Target, an ABM domain-containing protein from leotiomyceta: MASLHITWHFAPEHVPTFYEALRPLHEKLVQEKECLYFNVYDIMQQPGVVRLVEIWDCDMKWMAEVQSKKDYYAPFFEATKKISLQPQNIEFMKGVGEFRFMRL

Starting nanobody: QVQLQESGGGLVQAGGSLRLSCAASGSTDTILANGWYRQAPGKEREQVAGIALFGIIDYADSVKGRFTISRDNDTVYLQMNSLKPEDTAVYYCAAGHKNRTTDESAFKYWGQGTQVTVSS

Backbone model:
């Protein structure tokens, strides 16, 4: 499984613009069968800081060679770059399967 | 470990084009970002371009519209068009394990460099 966090830092008044840019990406990603989880969070202690969490049913090789090359990413990241106070931070994470749980 | 080898440098007249290549070998599955840097004599090394997953691409202002970075499997390219004498430098390719294009400290592996000389 490929899991990632993406964190952005915006002026708080620009967060609605981020959500507008996110909508087309979200519409595409929920159609990808490998996408198991997608959610976006405002960081309550840090107004203007936003975190996206994704979990994918794929390995890192497939993520790097197939999913990340989809053409719908570039417009999104270009749009967020225009309003970001600093470069976004993307962290790939390896799940510790012993502790994995989700109640739906 | 990752090894990087640049190629494609040389002498070219102003207005001309060159295509640099950077072949990566070793444990390349863990490389999430690549960059091109350059250093002219007496100047600090500067980022020219960077590329990461999800189509994240950055260029230095001085090369925007003239240079294009791309990646195909384990090879990274820099297409340099409309070359100017001020583009004369040693060009280095870089690679890192972080999905970040703008932080030189994120790049762990560096090539030996290839000379680009642009004559007027």
């Amino acid at each position: 499984m490929a899991s990632l966090h993406i964190t952005w830092h915006f002026a708080p008044e620009h967060v609605p613009t981020f959500y507008e840019a996110l909508r087309p990406l979200h519409e595409k990603l929920v159609q990808e069968k490998e996408c198991l989880y997608f959610n976006v969070y405002d960081i309550m202690q840090q107004p203007g800081v936003v975190r996206l969490v994704e979990i994918w049913d794929c390995d890192m090789k497939w993520m790097a060679e197939v999913q990340s090359k989809k053409d719908y990413y570039a417009p999104f990241f270009e749009a967020t770059k225009k309003i970001s106070l600093q470069p976004q931070n993307i962290e790939f994470m390896k799940g510790v399967g012993e502790f994995r749980f989700m109640r739906l | 470990q990752v090894q990087l080898q640049e190629s494609g440098g040389g002498l070219v007249q102003a207005g001309g084009s060159l295509r640099l290549s950077c072949a990566a070998s070793g444990s390349t599955d863990t490389i999430l970002a690549n960059g091109w840097y350059r250093q002219a004599p007496g100047k600090e090394r500067e980022q020219v371009a960077g590329i990461a997953l999800f189509g994240i691409i950055d260029y230095a202002d001085s090369v925007k519209g003239r240079f294009t970075i791309s990646r195909d499997n384990d090879t990274v390219y820099l297409q340099m068009n409309s070359l100017k004498p001020e583009d004369t430098a040693v060009y280095y390719c870089a690679a890192g394990h972080k999905n970040r294009t703008t932080d030189e400290s994120a790049f762990k592996y560096w090539g030996q460099g290839t000379q680009v000389t642009v004559s007027s």

The site combined a helical face of the target, including Met63, Ala64, Ser68, Tyr73 and Phe77, with the strand residues Leu4, Ile90 and Phe92. The binder approached it mainly through CDR2, supported by CDR1 and CDR3. Numbering runs sequentially along each chain, without an antibody scheme. All structures and binding outcomes here were computed, and none was measured. Each variant was compared with the template, the best design up to that point.

## Variant 1: positions 53 and 54

Leu53Ala + Phe54Arg was predicted to weaken binding greatly, and no reliable complex emerged. In CDR2, Leu53 had rested on the target's Ala64, Ser68 and Phe92. Phe54 had filled a pocket formed by the target's Leu4, Met63, Ser68, Tyr73, Phe77, Ile90 and Phe92, with a backbone hydrogen bond to Ser68. Lost bulk and a charge in this largely nonpolar pocket could both have contributed.

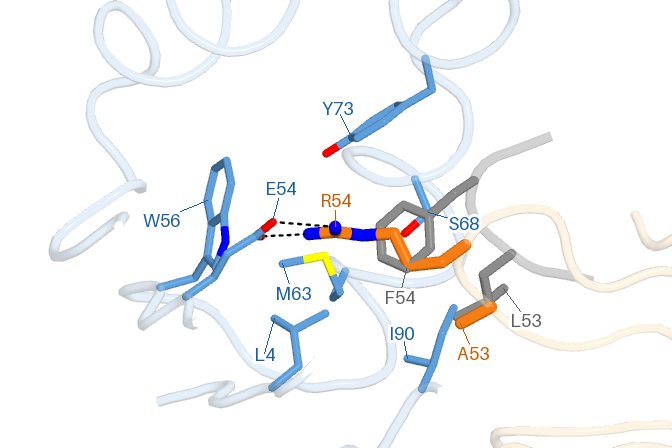
Leu53Ala + Phe54Arg near the target's Leu4, Met63 and Tyr73, with old side chains gray, new ones orange and target residues blue. Dashes in these pictures mark polar contacts in a single prediction; the text counts only contacts that most of the models share.

## Variant 2: positions 55 and 58

With Gly55Arg + Asp58Ser, both in CDR2, predicted affinity increased. Gly55 had only grazed the target, whereas arginine lay against its Lys69, Lys70, Tyr73 and Ala74 and formed a salt bridge with its Asp71. Ser58 gave up a salt bridge to the target's Lys81. The binder's framework residues Arg71 and Asn73 gained hydrogen bonds to the target's Lys69 and Glu65, respectively, although its Asp72 approached the like-charged Glu65. The new contacts apparently outweighed the costs, and both swaps entered the template.

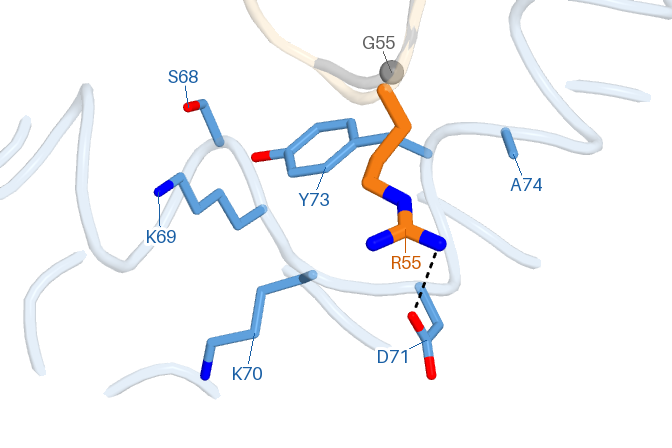
Gly55Arg beside the target's Lys69, Lys70 and Asp71.

## Variant 3: position 54

Phe54Asn alone sharply decreased predicted affinity, leaving the binder without a dependable placement. A small polar amide probably could not replace the ring's broad nonpolar contact with the pocket.

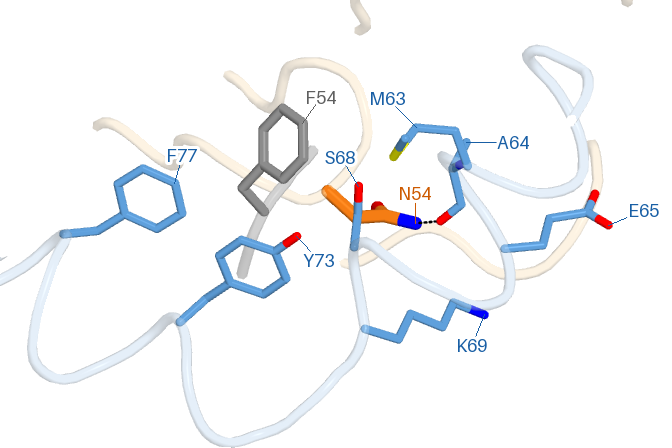
Phe54Asn with the target's Met63, Tyr73 and Phe77.

## Variant 4: positions 32 and 57

Leu32Phe + Ile57Glu was predicted to strengthen binding. In CDR1, Leu32 had touched only the target's Phe92, while phenylalanine also reached Met60. Asn99 in CDR3 added Phe92 to its existing contact with the target's Ile90. Position 57 in CDR2 made no lasting contact before or after, so the larger ring was the likelier cause, although the swaps were not separated. Both were carried forward.

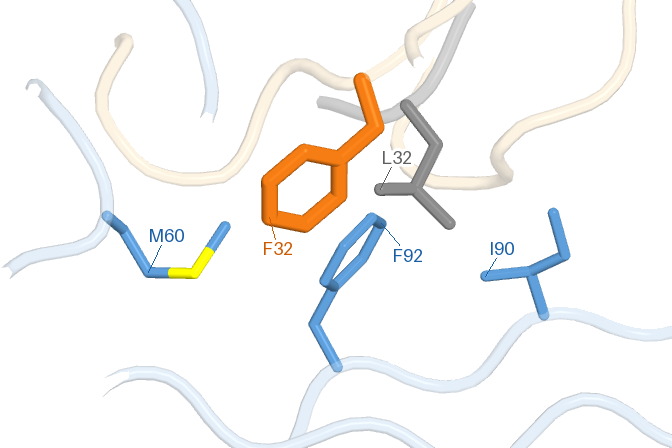
Leu32Phe near the target's Met60, Ile90 and Phe92.

## Variant 5: positions 32 and 54

Phe32Ile + Phe54Leu was expected to hurt binding severely, and the model found no convincing arrangement. Both replacements were hydrophobic, but neither offered a flat ring. This suggested that size and shape mattered at one or both positions.

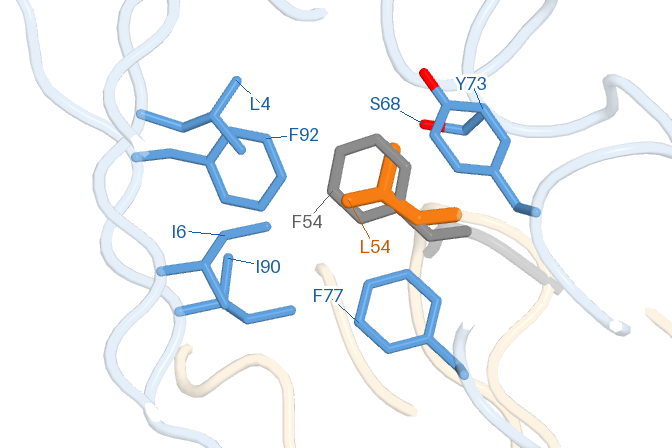
Phe54Leu among the target's Leu4, Tyr73, Phe77 and Ile90.

## Variant 6: position 56

Predicted affinity fell steeply with Ile56Tyr. The tyrosine kept this CDR2 position's contact with the target's Phe77 and added Lys81, but neighboring Arg55 lost a hydrogen bond it had by then made to the target's Lys69 backbone. The bulkier residue may have disturbed the loop, although the contacts did not fully explain so large a drop.

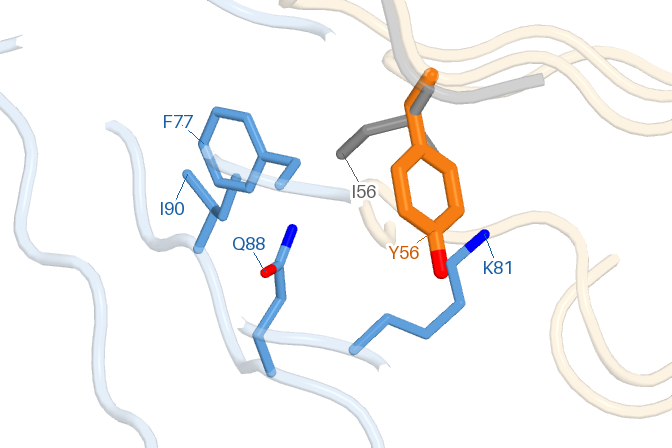
Ile56Tyr beside the target's Phe77 and Lys81.

## Variant 7: position 32

On its own, Phe32Ile was predicted to weaken binding markedly. Isoleucine still touched the target's Phe92 but missed Met60, and the binder's Asn99 lost its contact with Phe92. This reversed the contact gains of variant 4 and supported the inference that phenylalanine suited the patch by spanning both residues.

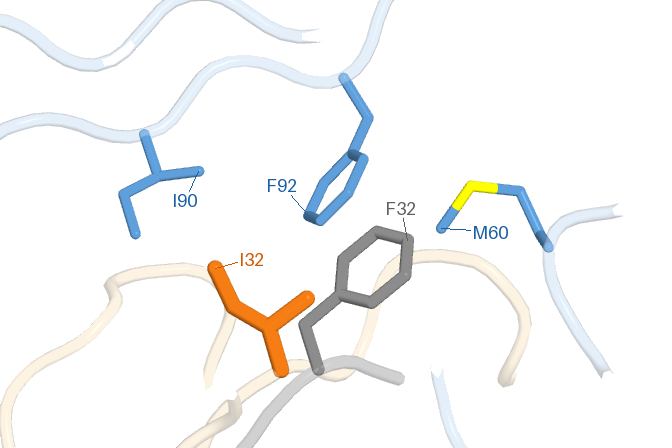
Phe32Ile with the target's Met60 and Phe92.

## Variant 8: positions 53 and 99

Leu53Gln + Asn99Asp brought a large decrease in predicted affinity and no trustworthy complex. In the template, Leu53 lay against the target's Ala64 and Phe92, and Asn99 against Ile90 and Phe92. One swap brought a polar group to this nonpolar surface and the other a charge, so either could have been costly.

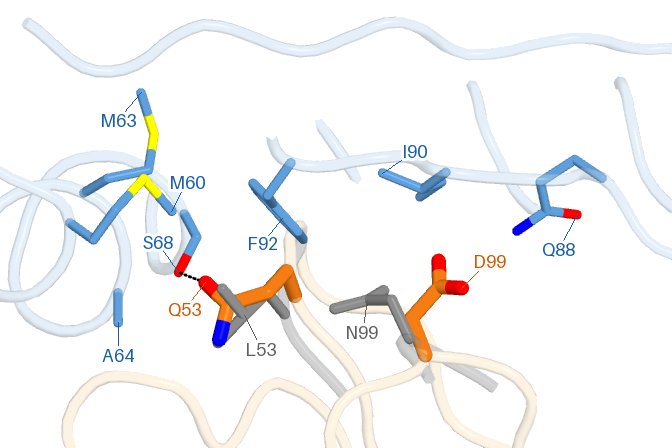
Leu53Gln + Asn99Asp near the target's Ala64, Ile90 and Phe92.

## Variant 9: position 54

Phe54His was expected to hurt binding badly, with the binder's position left uncertain. Histidine retained an aromatic ring, but a smaller and more polar one. Aromaticity alone therefore seemed insufficient for the pocket.

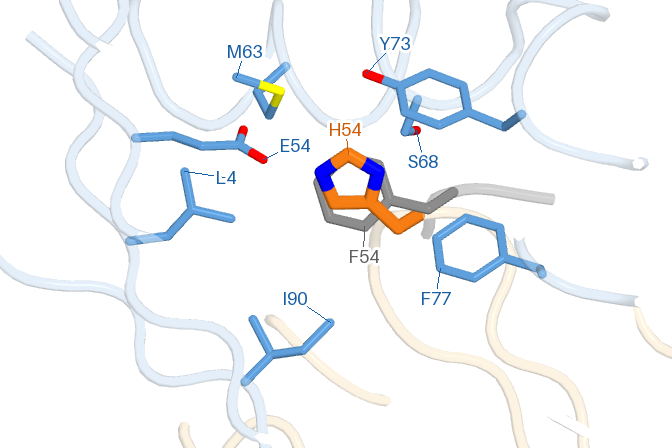
Phe54His among the target's Leu4, Met63, Tyr73 and Phe77.

## Variant 10: positions 54 and 55

For Phe54Tyr + Arg55Asp, predicted affinity decreased greatly and no credible complex was obtained. Tyrosine added a hydroxyl to the pocket-filling ring, while aspartate replaced the partner of the target's Asp71 with a like charge. The pairing left open whether tyrosine alone would be tolerated.

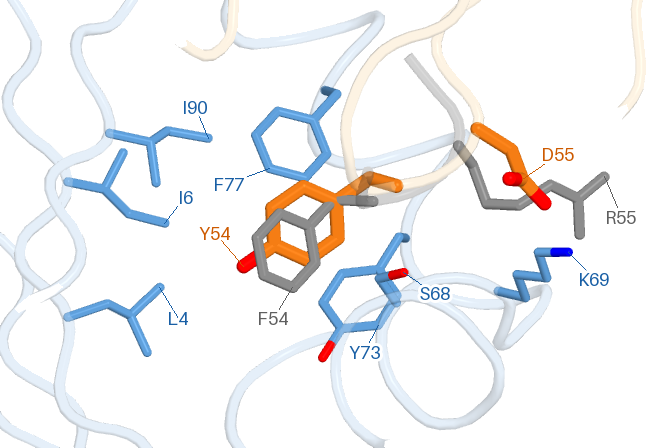
Phe54Tyr + Arg55Asp near the target's Lys69, Tyr73 and Phe77.

## Variant 11: position 99

Asn99Thr was predicted to weaken binding, though less drastically than the preceding swaps. Threonine kept the contact with the target's Ile90 but not with Phe92. Its shorter, branched side chain may have fitted this edge of the site less well.

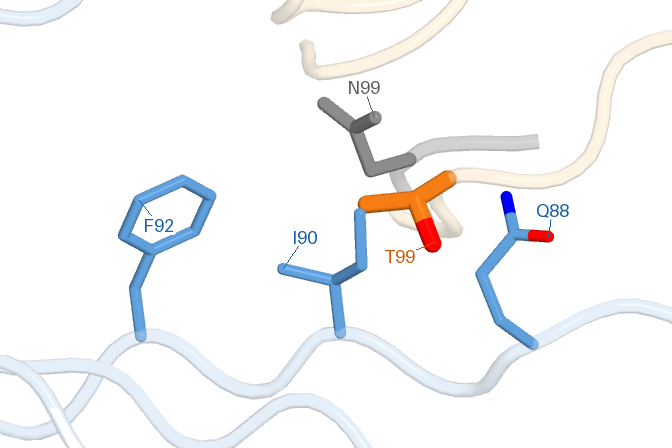
Asn99Thr beside the target's Ile90 and Phe92.

## Variant 12: position 55

Arg55Trp produced a large fall in predicted affinity. Tryptophan still lay along the target's Lys69, Lys70, Asp71 and Ala74 and hydrogen-bonded to both lysine backbones, but the salt bridge and the contact with the target's Tyr73 disappeared. The binder's Asn73 also lost hydrogen bonds to the target's Lys61 and Glu65. A rigid, neutral ring seemed a poor substitute for a flexible cation.

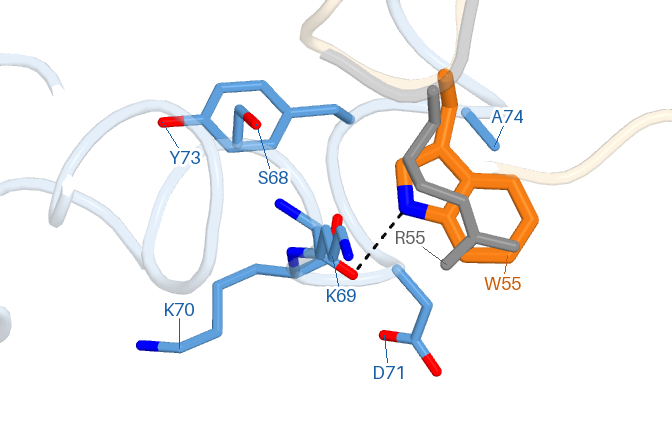
Arg55Trp against the target's Lys69, Lys70 and Asp71.

## Variant 13: positions 32 and 55

Phe32Trp + Arg55Phe was expected to hurt binding substantially and gave no well-defined complex. Phenylalanine could not form a salt bridge with the target's Asp71, and tryptophan may have been too large for the patch at Met60 and Phe92. Their effects could not be disentangled.

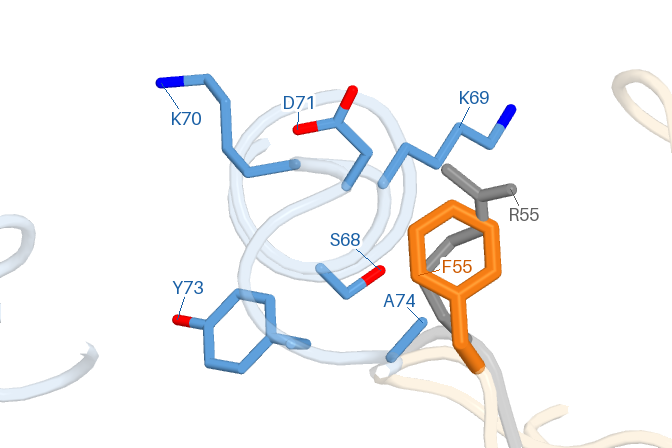
Arg55Phe near the target's Asp71, Tyr73 and Ala74.

## Variant 14: positions 55 and 99

Predicted affinity dropped sharply with Arg55Asp + Asn99Ile, and the binder could not be placed reliably. Repulsion between Asp55 and the target's Asp71 was a plausible cause. Isoleucine's effect beside the target's Ile90 and Phe92 remained unknown.

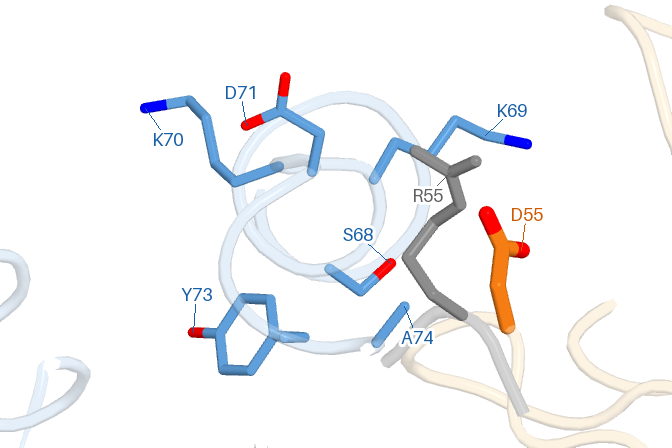
Arg55Asp with the target's Lys69, Lys70 and Asp71.

## Variant 15: positions 32 and 55

Phe32Trp + Arg55Ile was predicted to weaken binding greatly, again without a settled complex. Isoleucine had neither arginine's reach nor its charge. As in variant 13, that loss prevented a separate judgment of Trp32.

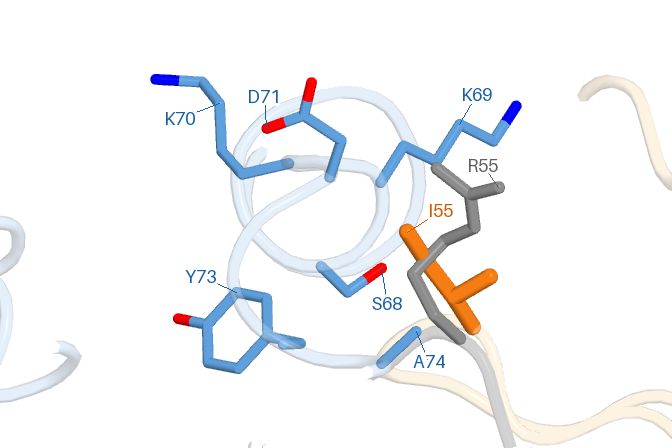
Arg55Ile near the target's Lys69, Asp71 and Ala74.

## Variant 16: positions 54 and 100

Phe54Leu + Arg100Pro strongly decreased predicted affinity and left the binding arrangement unresolved. Leucine probably underfilled the pocket. Proline removed the arginine that had touched the target's Pro87 and may also have constrained CDR3, so neither swap could be singled out.

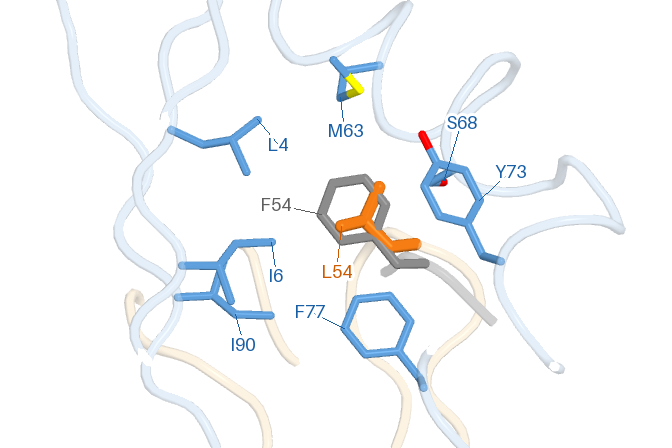
Phe54Leu among the target's Leu4, Met63, Phe77 and Ile90.

## Variant 17: position 53

Leu53Phe increased predicted affinity. The ring kept leucine's contacts with the target's Ala64 and Phe92 and also reached Ser68. Arg55 traded its hydrogen bond to the target's Lys69 backbone for a backbone bond with Ser68 and touched Lys70, while the binder's Arg71 bonded to the Ala64 backbone. Fuller packing apparently seated CDR2 better. Asn99 no longer touched Phe92, so that contact, like Arg55's former bond, seemed dispensable. The swap was kept.

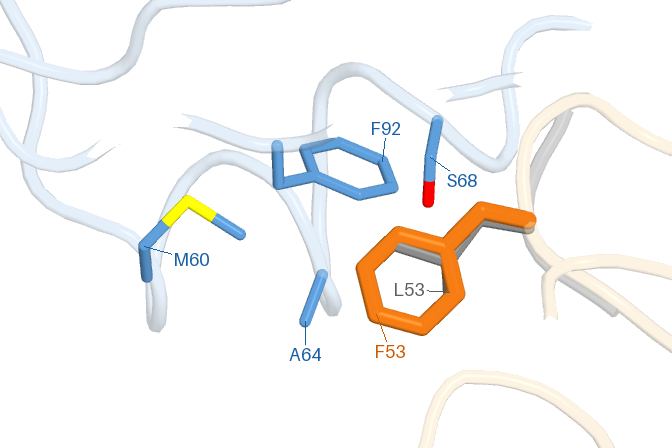
Leu53Phe with the target's Ala64, Ser68 and Phe92.

## The resulting design

The best design overall was variant 17: QVQLQESGGGLVQAGGSLRLSCAASGSTDTIFANGWYRQAPGKEREQVAGIAFFRIESYADSVKGRFTISRDNDTVYLQMNSLKPEDTAVYYCAAGHKNRTTDESAFKYWGQGTQVTVSS

It carried Leu32Phe + Leu53Phe + Gly55Arg + Ile57Glu + Asp58Ser. Its interface was modelled with confidence, and its predicted affinity was far above that of the starting nanobody.

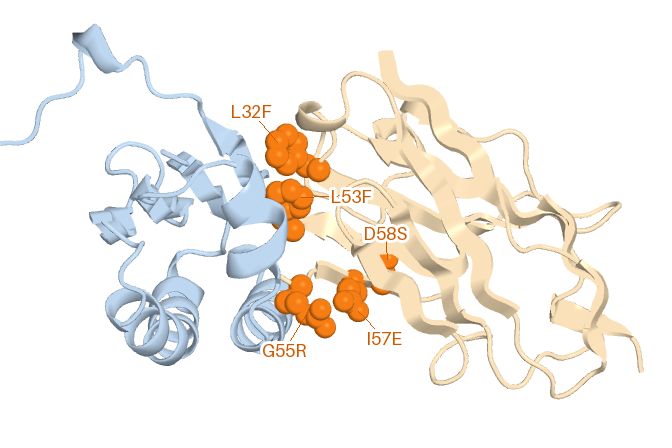
The final complex, with the target pale blue, the binder pale orange and side chains that differ from the start as orange spheres.

## What the target wants from a binder

The predictions favored three phenylalanines on the binder. Phe54 filled the central pocket, Phe53 covered the target's Ala64, Ser68 and Phe92, and Phe32 spanned its Met60 and Phe92. Beside them, position 55 favored arginine, whose long chain could lie along the target's surface and pair with Asp71.

At the edges, the binder's Ile56 against the target's Phe77 was preferred to tyrosine, and Asn99 against Ile90 to threonine. Framework residues Arg71 and Asn73 supplied polar contacts around the target's Glu65, while positions 57 and 58 made no lasting contact.

The predictions argued most directly against smaller polar residues at 54, isoleucine at 32, and bulky rings in place of Arg55 or Ile56. Acidic residues at 55, polar or small ones at 53 and the other replacements at 54 also appeared unfavorable, though only ever in combination with another swap.